Side-chain changes in a minibinder against a WXG100 protein

The target is a WXG100 family type VII secretion target from Promicromonospora.

Target sequence: MPSATLSPEEFRVQLGQLRAAIGAVRREHATITAAMGQVETEFARAKEAWSTPAALTYEDVQKWFEHAAHELEELLAEMTRRMQHSYEVYRDVEERNSRNLSPQHNQQNGR

Starting binder sequence: MSIIELFEKFFEDIIESVDHLIEATEKRDYGVSKILKNMKKILYRIFKSEKVVVEAYESIKKL

All structures and effects described here are predicted by computation, and none has been measured experimentally.

1. The I14V mutation leaves predicted binding essentially unchanged. In the binder's first helix, Ile14 lies against Trp64 and Phe65 of the target, and valine reaches both despite being one carbon smaller. Binder Asp29 also gains a hydrogen bond to target Ser51, with no evident benefit. The starting design remains the parent, the best design so far and the basis for the next mutant.

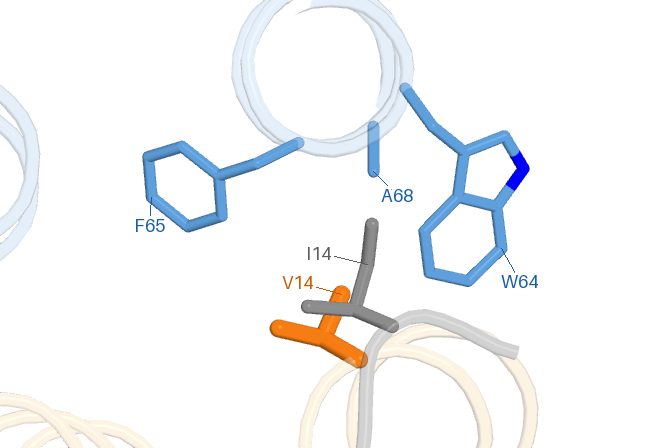
I14V beside target Trp64, Phe65 and Ala68, with the old side chain in gray, the new one in orange and target residues in blue. In every panel, a dashed line is a polar contact in that particular model; some don't hold up in repeat predictions, and the text doesn't count them.

2. I14W is computed to be neutral. The indole keeps target Trp64 and Phe65 and extends to Ala68, Ala69 and Leu72, while binder Leu43 loses touch with target Val39. The site appears to have room for a large hydrophobic group without rewarding it, and Ile14 stays.

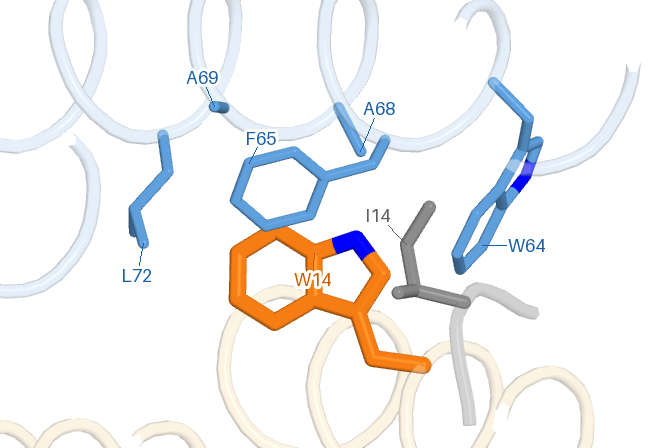
I14W among target Trp64, Phe65, Ala68, Ala69 and Leu72.

3. E50S is predicted to boost binding. Glu50, in the binder's second helix, only grazes target Ile32, and serine makes similarly faint contact with Ile32 and Leu72. With no firm new contact, the gain may come from removing a carboxylate from nonpolar surroundings, where it would be poorly solvated. This mutant becomes the parent.

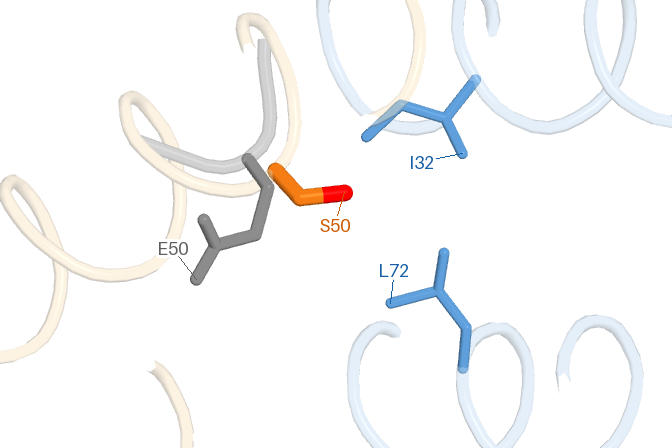
E50S near target Ile32 and Leu72.

4. The double mutant I60V+K61M is a better predicted binder. Near the end of the second helix, Ile60 touches target Leu18 and Met83, whereas valine touches Leu18 and Ala21. Binder Lys61 has no lasting partner, but methionine settles against target Arg82, Met83 and Ser86. This added packing is a plausible source of the gain, although neither mutation is tested alone. Both are carried forward.

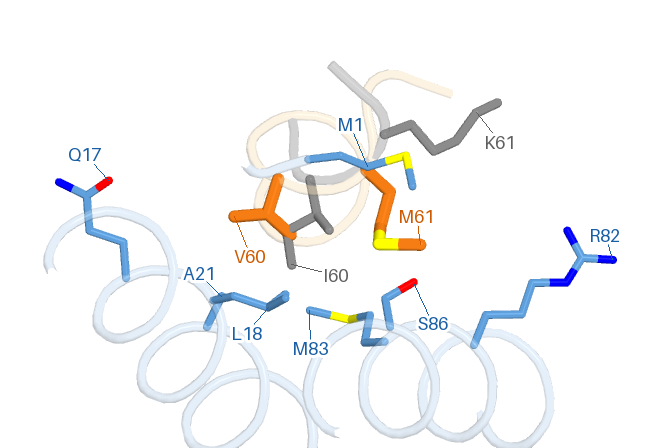
I60V+K61M with target residues including Leu18, Ala21, Arg82, Met83 and Ser86.

5. For S17R+I46V, the predicted effect is negative. In the first helix, arginine keeps the serine's contact with target Val61 and adds Trp64. In the second, shortening Ile46 preserves contact with target Ala35 but gives up Met36. Binder Ile14 also parts from target Phe65. Either the lost nonpolar packing or the bulky new charge could be responsible, and the parent is retained.

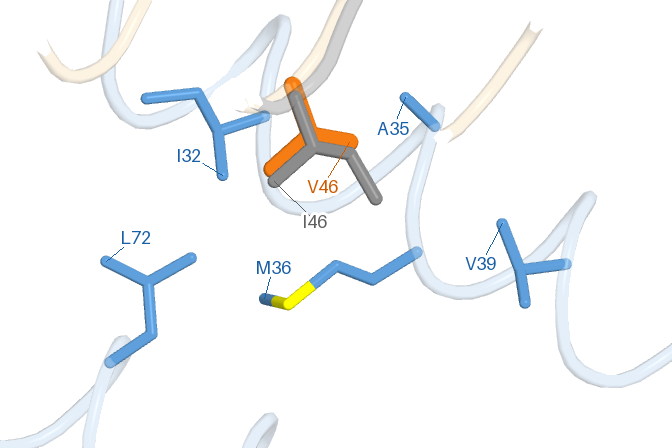
The I46V mutation with target Ile32, Ala35, Met36, Val39 and Leu72.

6. V32L is computed to be unfavorable. Val32, early in the binder's second helix, rests on target Ala49 and Trp50. Leucine keeps Trp50 but exchanges Ala49 for Ala46. Since both side chains are hydrophobic, the compact shape of valine is probably what suits the site, and it stays.

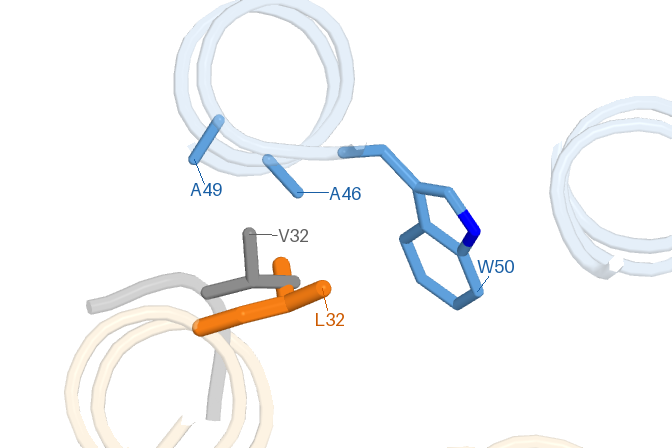
V32L beside target Ala46, Ala49 and Trp50.

7. A56P is predicted to diminish binding sharply. Binder Ala56 only brushes target Val25, and proline makes no stable contact. However, the binder shifts on the target, separating its Ile14, Val53 and Val60 from target Trp64, Met79 and Ala21, respectively. Proline lacks the amide hydrogen needed for helical hydrogen bonding, so distortion of the second helix is a likely cause. The mutation is dropped.

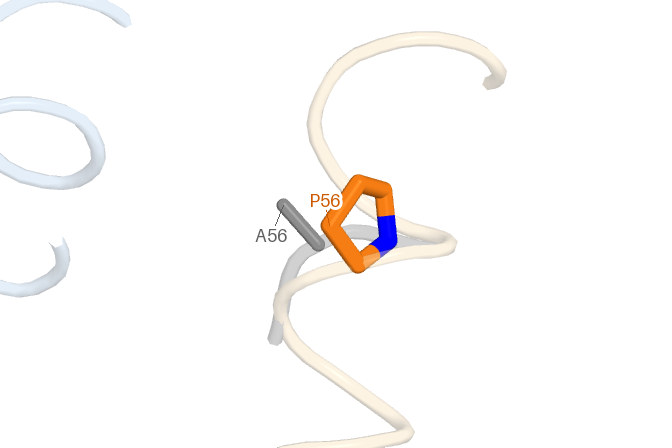
A56P, with the old binder laid onto the new pose and no target residue close enough to be drawn.

8. The F7V mutant is expected to be a stronger binder. In the first helix, Phe7 packs against target Leu72 and Leu75, which valine scarcely reaches. Elsewhere, binder Phe11 gains target Leu72, binder Tyr57 gains target Arg82, and binder Val54 replaces Val53 against target Met79. Removing the ring may allow the helices to seat more comfortably. Val7 is carried into the new parent.

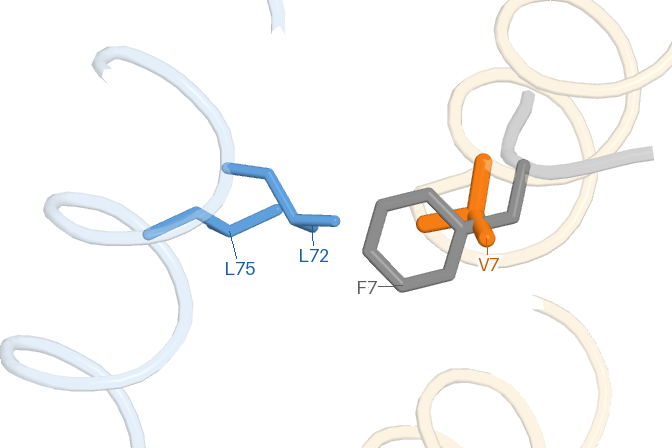
F7V opposite target Leu72 and Leu75.

9. I35M gives a much poorer predicted binder. Ile35, in the second helix, spans target Glu42, Arg45 and Ala46, whereas methionine misses Glu42. Binder Leu21 also loses target Thr57. A branched, less flexible side chain may fit this surface better, but the modest contact changes do not fully explain so large a penalty. The parent keeps Ile35.

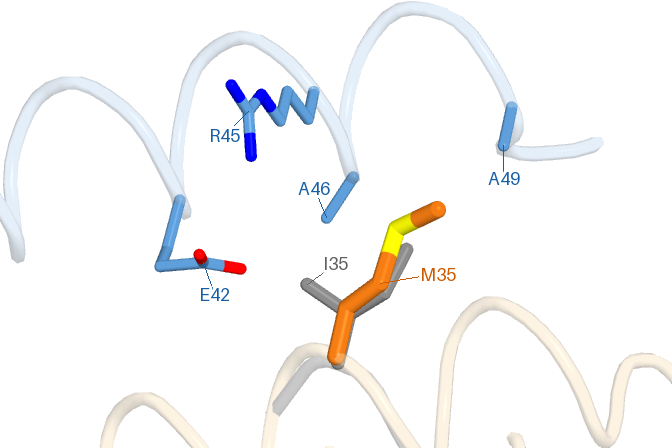
I35M with target Glu42, Arg45, Ala46 and Ala49.

10. M39S has a negative predicted effect. From the second helix, Met39 covers target Val39, Glu42 and Phe43, while serine reaches only Phe43. The short polar side chain presumably leaves a largely nonpolar patch underfilled, and the mutation is not kept.

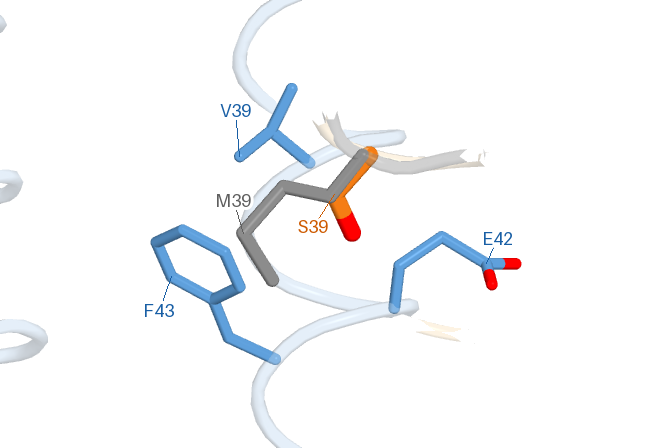
M39S facing target Val39, Glu42 and Phe43.

11. V32L, now made in the parent that carries Val7, is computed to be strongly unfavorable. Leucine again holds target Trp50 and trades Ala49 for Ala46. A loss in both backgrounds supports a preference for the shape of valine, though the contacts do not show why the cost is greater here. Binder Val32 is retained.

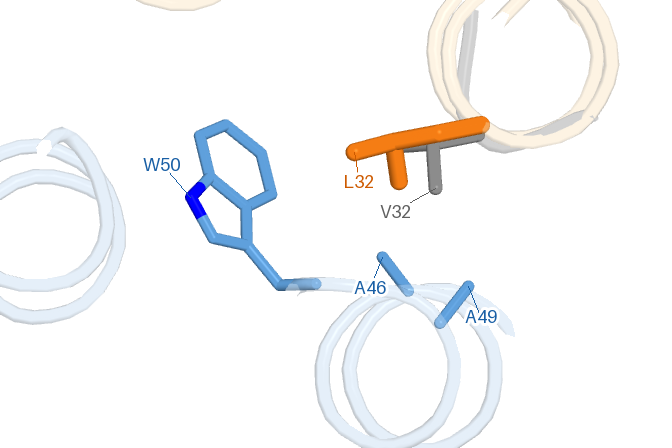
V32L with target Ala46, Ala49 and Trp50.

12. F10V+S17V is expected to be a weaker binder. In the first helix, Phe10 lies across target Trp64, Ala68 and Leu72, and valine retains only a glancing contact with Ala68. At binder position 17, valine adds target Trp64 to the existing Val61 contact. Loss of the broad aromatic surface is a reasonable explanation, but the two effects cannot be separated. Neither mutation is adopted.

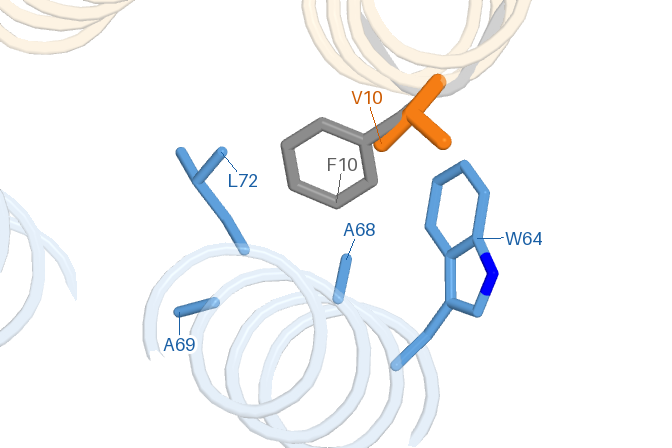
The F10V mutation beside target Trp64, Ala68, Ala69 and Leu72.

13. L21H+L36G is predicted to diminish binding. Leu21, in the first helix, meets target Thr57, Tyr58 and Val61, and the more polar histidine loses Val61. Leu36, in the second, lightly touches target Ala46, while glycine has no steady partner. Poorer packing at position 21 or a helix loosened by glycine could each contribute. The parent stands.

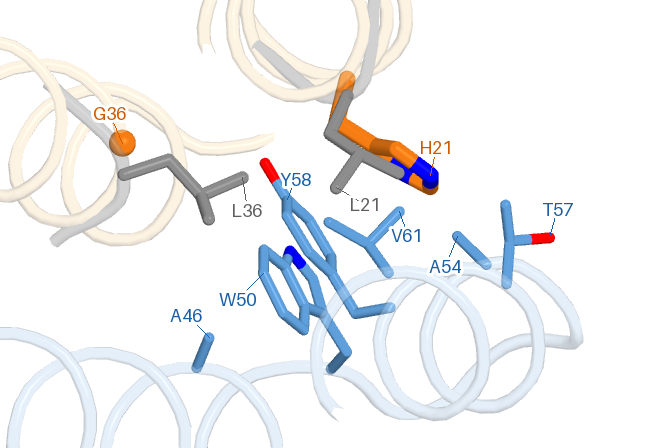
L21H+L36G with target residues including Ala46, Trp50, Thr57, Tyr58 and Val61.

14. The predicted effect of I14S+M39Y is strongly negative. Serine at binder position 14 keeps target Trp64 but loses Phe65. Tyrosine at position 39 keeps target Val39 and Phe43 and exchanges Glu42 for Phe65, while binder Leu43 loses target Val39. The replacements tolerated earlier at position 14 are both hydrophobic, so serine may be too small or polar, although crowding by tyrosine is also possible. Both mutations are discarded.

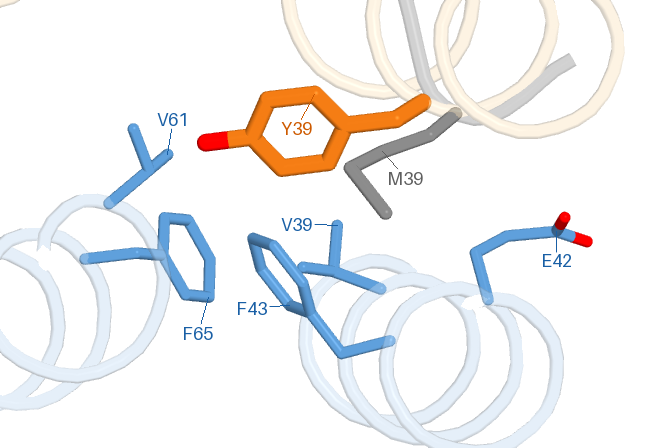
The M39Y mutation among target Val39, Glu42, Phe43, Val61 and Phe65.

15. V53D is expected to make a far weaker binder. Val53, in the second helix, sits against target Val25 and Leu76, and aspartate retains only Val25. Binder Val52 also loses target Glu28. The likely cost is that of placing a carboxylate on a hydrophobic patch, perhaps compounded by repulsion from Glu28. Valine stays.

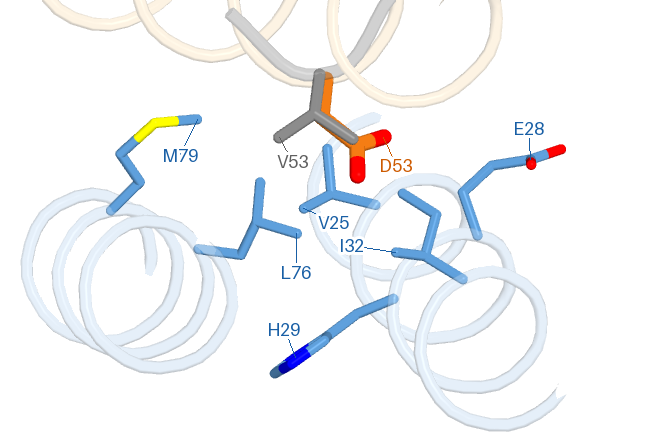
V53D with target Val25, Glu28, His29, Ile32, Leu76 and Met79.

16. A24E is computed to be favorable. Neither alanine nor glutamate at this first-helix position makes sustained contact with the target. Asp29, in the binder's loop, gains a hydrogen bond to the backbone of target Ser51, while binder Leu21 loses target Thr57. The effect may be indirect, through the loop or surface charge, but the contacts leave the cause uncertain. The mutation is kept.

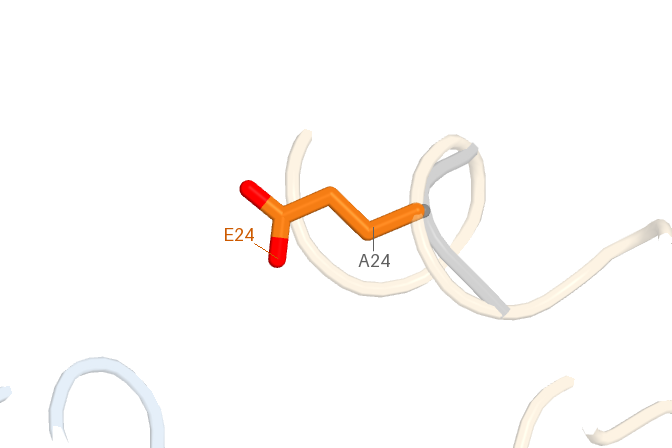
A24E, with no target residue close enough to be drawn.

The best design overall is mutant 16, which carries F7V+A24E+E50S+I60V+K61M. It is a far better predicted binder than the starting design, and its interface is modelled with confidence.

Final binder sequence: MSIIELVEKFFEDIIESVDHLIEETEKRDYGVSKILKNMKKILYRIFKSSKVVVEAYESVMKL

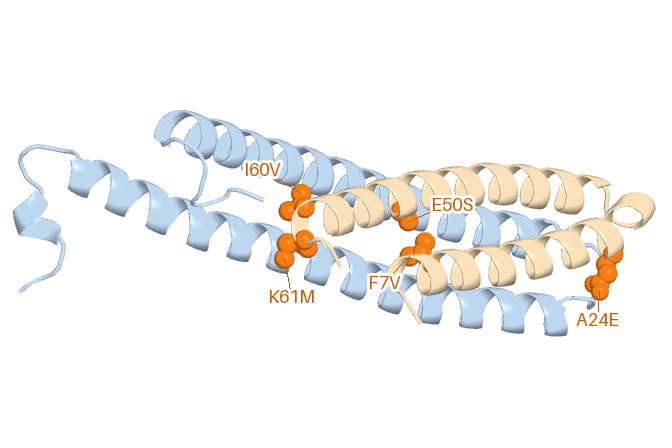
The whole final complex, with the target in pale blue, the binder in pale orange and side chains that differ from the start as orange spheres.

Against this target, the predictions favor two intact helices presenting a long, mostly hydrophobic face. On the binder's first helix, aromatic Phe10 and aliphatic Ile14 and Leu21 cover the target from Tyr58 to Leu72, and position 14 also accepts valine or tryptophan. On the second, single mutants support compact valine at 32, branched isoleucine at 35, a long nonpolar side chain at 39 and a nonpolar one at 53. Binder Val60 and Met61 extend this face over target Leu18, Met83 and Ser86. The evidence for these two, as for binder positions 10, 21 and 46, comes only from paired mutations. Hydrogen bonds accompany the packing in the final model, including those from binder Asp29 to target Ser51 and from binder Tyr57 to target Arg82.

More contact is not always favored: the models prefer valine to phenylalanine at binder position 7, and glutamate to alanine at 24, where neither engages the target. They argue against acidic side chains at 50 and 53, proline at 56, serine at 39, and even the seemingly conservative V32L and I35M.